Target, a DUF3515 domain-containing protein from Microbacteriaceae: MRRLTTALALAGLAAATLTACASTVSLSAAPDATNPQCASVIVALPDVLAEGQVGGPLAERPTDAQATAAWGDPTAVTLRCGVPVPDPSTATCLTISGVDWIDVTEEGSTAQTYVTYGRDPAVEVVLDPEVISGGTVLGELGSMVDRTDEVGACISPADAP

Starting design, an 89-residue minibinder: SREELAKKLFEILWEELQAYKAVMPEIGDRELSRYVKELMLELYLKALKNIDSPEAVKREAEAFVEKYKDVPESEFLRRLADRLIAAAQ

Co-folded model of the target and the binder:
Amino acid sequence: MRRLTTALALAGLAAATLTACASTVSLSAAPDATNPQCASVIVALPDVLAEGQVGGPLAERPTDAQATAAWGDPTAVTLRCGVPVPDPSTATCLTISGVDWIDVTEEGSTAQTYVTYGRDPAVEVVLDPEVISGGTVLGELGSMVDRTDEVGACISPADAP
Amino acid sequence: SREELAKKLFEILWEELQAYKAVMPEIGDRELSRYVKELMLELYLKALKNIDSPEAVKREAEAFVEKYKDVPESEFLRRLADRLIAAAQ
Repeated sequence: MRRLTTALALAGLAAATLTACASTVSLSAAPDATNPQCASVIVALPDVLAEGQVGGPLAERPTDAQATAAWGDPTAVTLRCGVPVPDPSTATCLTISGVDWIDVTEEGSTAQTYVTYGRDPAVEVVLDPEVISGGTVLGELGSMVDRTDEVGACISPADAP
Repeated sequence: SREELAKKLFEILWEELQAYKAVMPEIGDRELSRYVKELMLELYLKALKNIDSPEAVKREAEAFVEKYKDVPESEFLRRLADRLIAAAQ
């Protein structure tokens, strides 16, 4: 006579987590990080920075703060949208890729810090000069940042705030 | 308030962009990824444009997702739409 062994193991196989274990960069949101005009900036940012250039390629990484971005592992470049426009009194003004930047790097810092001038909202970029040059970074990010309202411009280095 | 809702809608967009960014390396198609992010922005902008009418936000967001349902990875548009609609209620 028939031997029926019914072992129905309905093991719900845990769906393999297909989420990449990308390291999240811990940043601080800028004061105006919820400004809707930052949306166009953030969406335009490249998924690989400096591809085919010295210091690259730098892959984009997730961040944990509103309207921010990061590239490279270890982190080489960060961006924050919605920062205050820097006081122009002593800052060097640069025009790169049609966007004006103020170099606000603090004396003795190992990082270089740039903030857009004449844009609302303003965008901050911090980079490690041991990895990549400011010219390369700002040259690539300029068109994405150019998605904000231009409310002023650098006049000249002598007239720059 | 309307200003608080506008900020909330962008917080939602930003969070969904982070979620999409976290899986982009596995996808490996940068042109598609850029296109999907631009669609997410367009959907957000439609919600923002209609911010004063929860019914209009729902109608426009659902129509947008239906229009682009055949785009690879359009589930991220659906997720974004559902959150924007919920926030506008």

The site centres on a largely nonpolar helical patch of the target (P36, A39, S40, I42, V43), bordered by loops bearing T34 and Q66 and by charged D47, E60 and R147. The binder faces it with helices 1 and 2. All structures and changes in binding are computed, not measured. Each mutant is built on and compared with the template, the best design so far.

## L41S

The binder carrying L41S is predicted to underperform the template. On helix 2, L41 rests against target A39, S40 and V43, whereas serine reaches only V43. Binder L17 also leaves V43, and binder E38 loses its salt bridge to target R147. A small polar residue probably leaves the patch poorly covered.

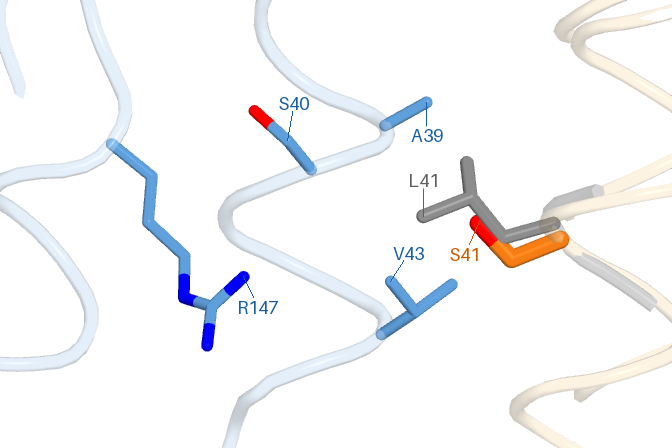
L41S with target A39, S40, V43 and R147 (old side chain gray, new orange, target blue). These views use one predicted model apiece and draw its polar contacts as dashes; the description keeps to bonds found in a majority of the models.

## E11K and S53D

Predicted binding with E11K and S53D holds, and the template is unchanged. Position 11, on helix 1, trades target T34 for Q66, while loop position 53 makes no lasting contact in either form. Neither charge appears important.

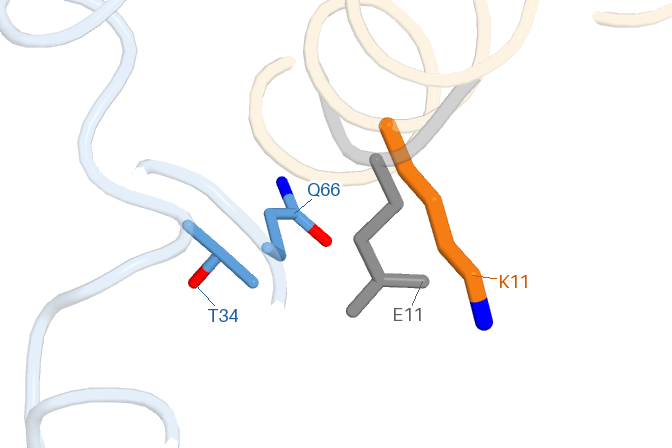
E11K with target T34 and Q66.

## P25R and R30N

Given P25R and R30N, the binder is predicted to bind better, and this mutant becomes the template. On helix 1, R25 reaches target P62, where proline had no steady partner. On helix 2, N30 gives up arginine's salt bridge to target E51 and only grazes D47. The new contact may outweigh these losses, but neither mutation is tested alone.

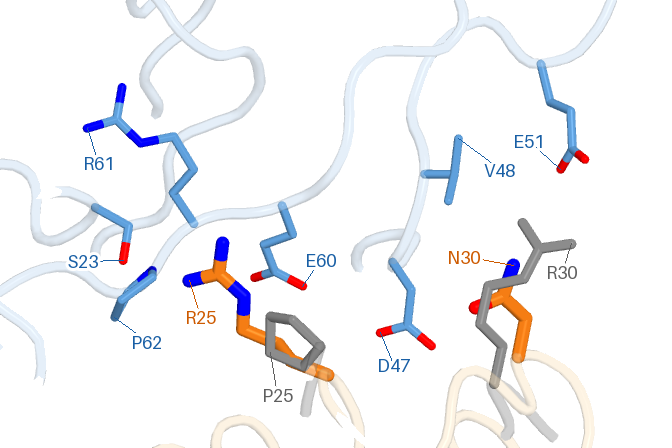
P25R and R30N with target D47, E51, E60, R61 and P62.

## F10M

The F10M mutant is predicted to match the template and is not adopted. On helix 1, methionine keeps phenylalanine's contacts with target T34, C38 and A39 but drops N35 and A67. Helix 2 gains packing against target P36 and V43. A flexible hydrophobic residue seems an adequate substitute for the ring.

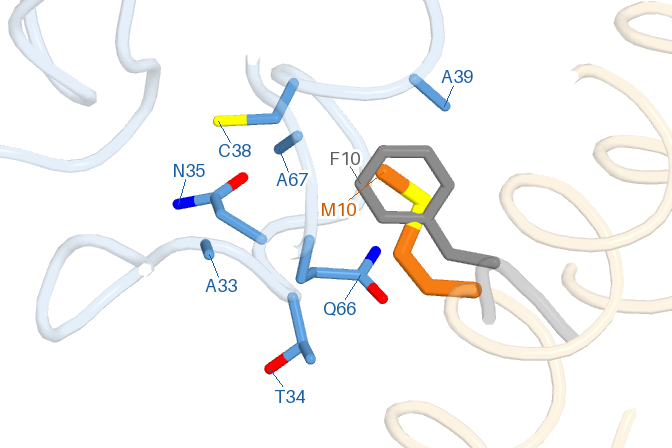
F10M with target T34, N35, C38, A39 and A67.

## R25E

Modelled binding with R25E worsens, so arginine stays. Its packing against target P62 gives way to glancing contact with E60, R61 and P62, although binder L48 gains target P36. Glutamate is shorter and may also be repelled by E60.

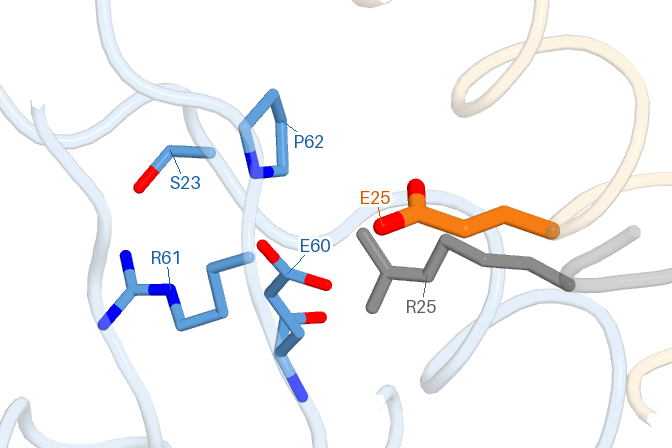
R25E with target E60, R61 and P62.

## K37E and L41P

With K37E and L41P, the binder is expected to bind far worse. In the template, K37 forms a salt bridge with target D47 and a hydrogen bond to the target's L45 backbone, while L41 covers the helical patch. The mutant cannot be placed reliably on the target. Charge repulsion and proline's distortion of helix 2 are both plausible causes.

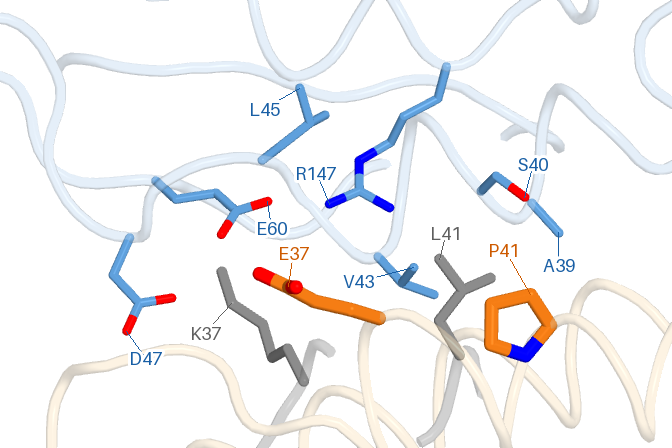
K37E and L41P with target A39, S40, V43, L45 and D47.

## W14S

The binder carrying W14S falls short of the template in predicted binding. On helix 1, W14 lies against target A65, Q66 and A67, whereas serine offers a hydrogen bond to Q66. Packing against target T34, E60 and P62 also lapses along the helix. The polar bond apparently cannot replace the broad ring.

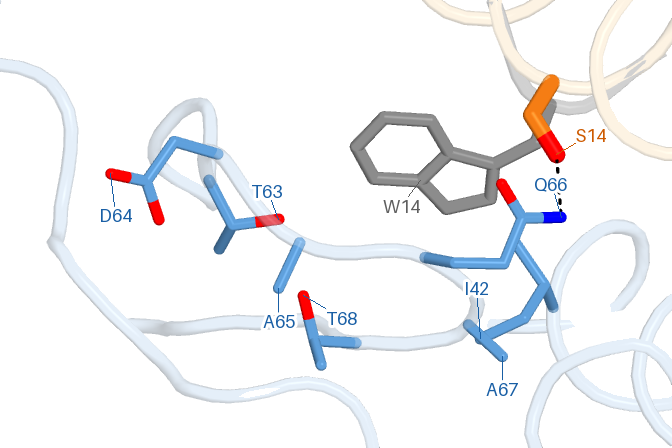
W14S with target A65, Q66 and A67.

## Y20F

Computed binding with Y20F improves, and the mutation joins the template. It removes a hydroxyl from a ring on helix 1. Neither residue makes steady contact with the target, so the contacts do not explain the gain.

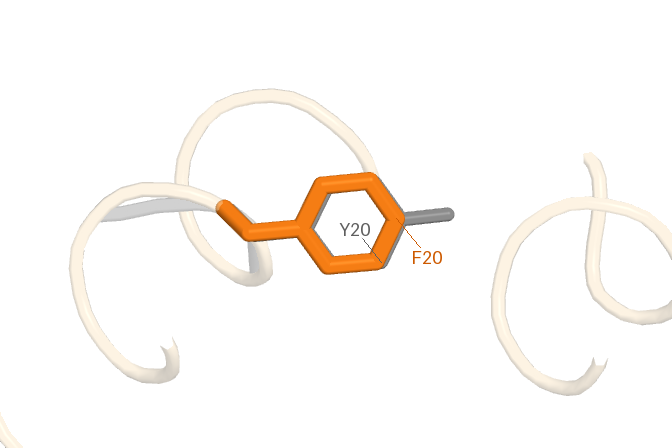
Y20F, with no target residue close enough to draw.

## L13W

If given L13W, the binder is expected to bind better, and this mutation is also kept. On helix 1, leucine only brushes target A39, while tryptophan lies across A39, I42 and V43. Binder W14 gains target I42, binder F10 exchanges target A67 for A33 and Q66, and binder K7 and E11 loosen from target T34. The larger aromatic side chain probably fills space over the nonpolar patch.

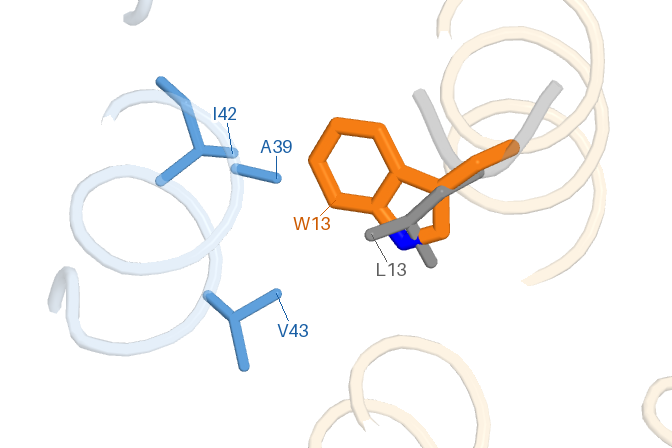
L13W with target A39, I42 and V43.

## F10D

The F10D mutant is predicted to bind less well than the template. Aspartate retains target T34 and hydrogen-bonds to Q66, but loses the ring's packing against A33, N35 and A39. Binder W13 and Y44 also lose target I42 and P36, respectively. A short, charged group seems ill suited to a position where phenylalanine and methionine both serve.

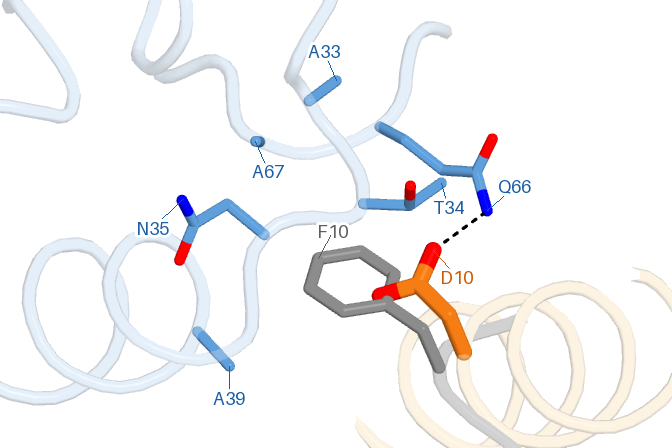
F10D with target A33, T34, N35, A39 and Q66.

## W14N

Predicted binding with W14N worsens. Tryptophan spans target I42, A65, Q66 and A67, whereas asparagine merely skims Q66. As with serine, the likely cost is the loss of a wide packing surface.

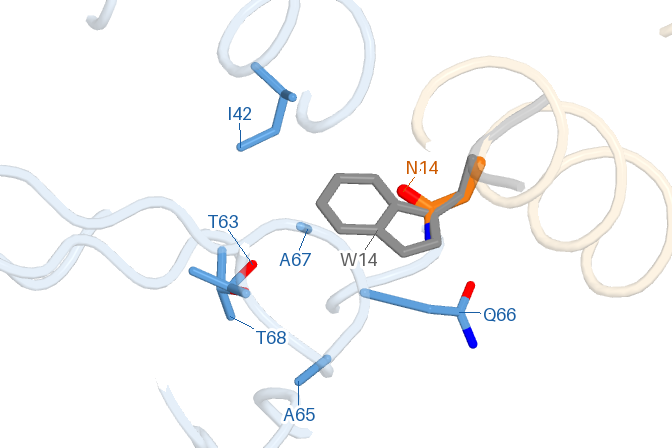
W14N with target I42, A65, Q66 and A67.

## K7A

Given K7A, the binder is predicted to bind no differently, and the template stands. At this helix 1 position, lysine and alanine both make only marginal contact with target T34, suggesting that the long charged side chain adds little.

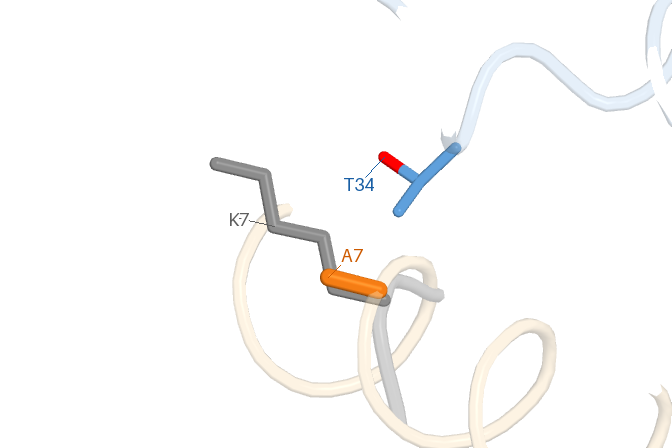
K7A with target T34.

## E11K

The binder carrying E11K alone matches the template in predicted binding and is not retained. Glutamate and lysine each just reach target Q66. The charge reversal is probably tolerated because it lies at the rim, beside an uncharged partner.

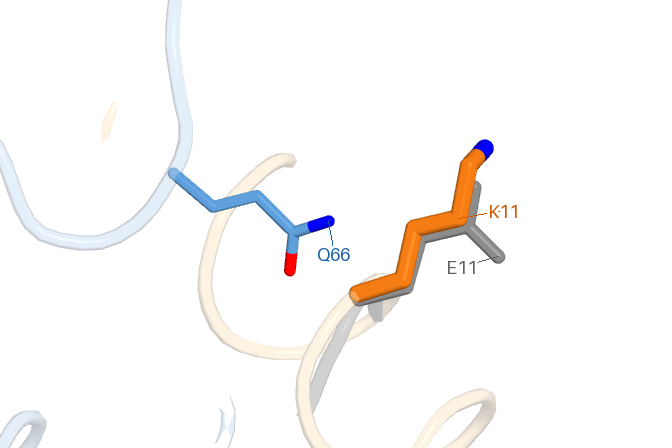
E11K with target Q66.

## K7R and E38F

Modelled binding with K7R and E38F worsens sharply. Where lysine grazed target T34, R7 packs against it, hydrogen-bonds to it and forms a salt bridge with target D32. On helix 2, however, F38 loses glutamate's packing against target V43 and its salt bridge to R147.

The binder also shifts. It gains contact with target D64 and E60, but its F10 and L41 lose part of their packing and its R25 approaches the like-charged target R61. Losing the R147 bridge may contribute, although the two mutations' effects cannot be separated.

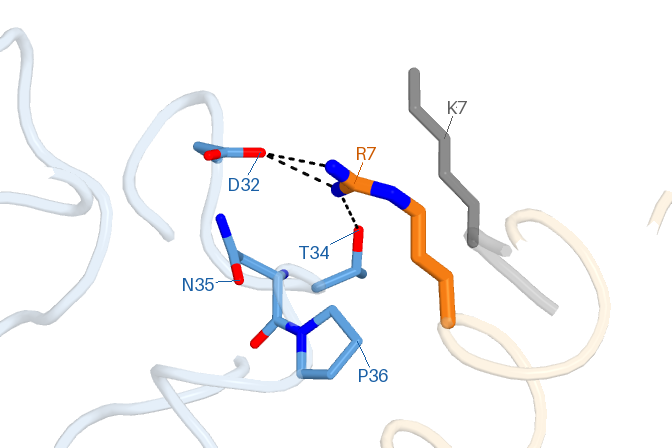
K7R with target D32, T34, N35 and P36.

## W14V and R25W

With W14V and R25W, the binder is expected to bind far worse. The mutations replace the ring lying against target I42 and A65 to A67, and the arginine at target P62. No dependable bound arrangement emerges, so the new contacts are unknown. The other W14 mutants make the missing ring a likely cause, but R25W may share the blame.

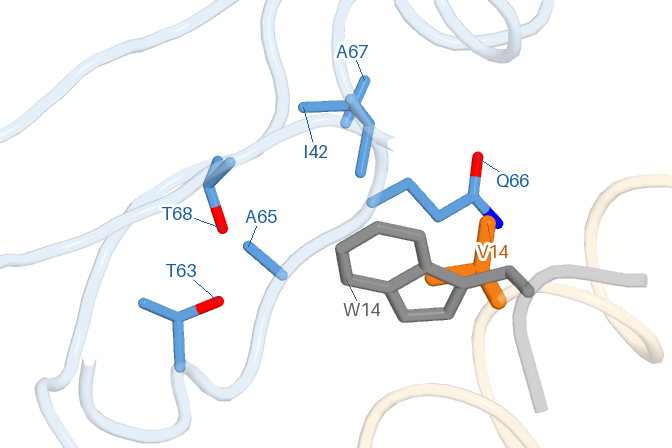
W14V with target I42, A65, Q66 and A67.

## W13F

The W13F mutant is predicted to equal the template, which keeps tryptophan. Phenylalanine retains target A39 and V43 but not I42, and binder K7 regains target T34. Aromatic coverage of A39 and V43 thus appears sufficient.

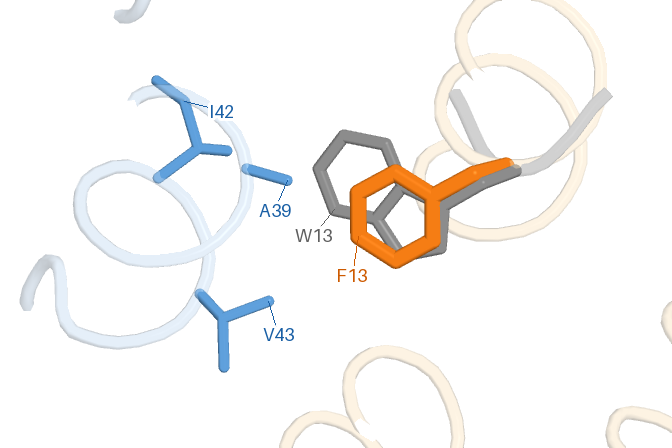
W13F with target A39, I42 and V43.

## Final design and target preferences

The best design carries L13W, Y20F, P25R and R30N. It is predicted to bind far better than the starting design, with a confidently modelled interface.

Final sequence: SREELAKKLFEIWWEELQAFKAVMREIGDNELSRYVKELMLELYLKALKNIDSPEAVKREAEAFVEKYKDVPESEFLRRLADRLIAAAQ

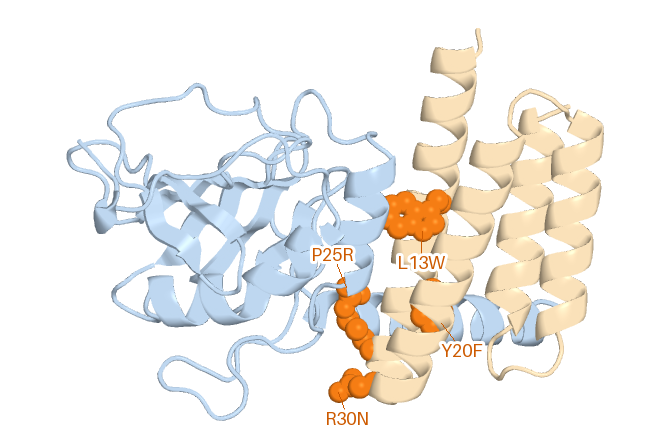
The final complex, with the target pale blue, the binder pale orange and side chains that differ from the start as orange spheres.

The predictions favor a hydrophobic centre on the binder: phenylalanine or methionine at position 10, tryptophan or phenylalanine at 13, tryptophan at 14 and leucine at 41. These cover target A39, I42, V43 and the adjoining loops, while binder Y44 and L48 rest on target P36.

Around this centre, the favored design pairs binder K21, K37 and E38 with target E60, D47 and R147, respectively, though no single mutation tests these bridges. It also places R25 against target P62, accompanied by binder N30, and has F20 for reasons the contacts leave open. Binder positions 7 and 11 tolerate alanine and lysine, respectively.

The predictions disfavor small polar or charged residues in the hydrophobic centre, glutamate at 25, and especially the pairs K37E with L41P, K7R with E38F, and W14V with R25W. In these models, a new hydrogen bond does not make up for lost central packing.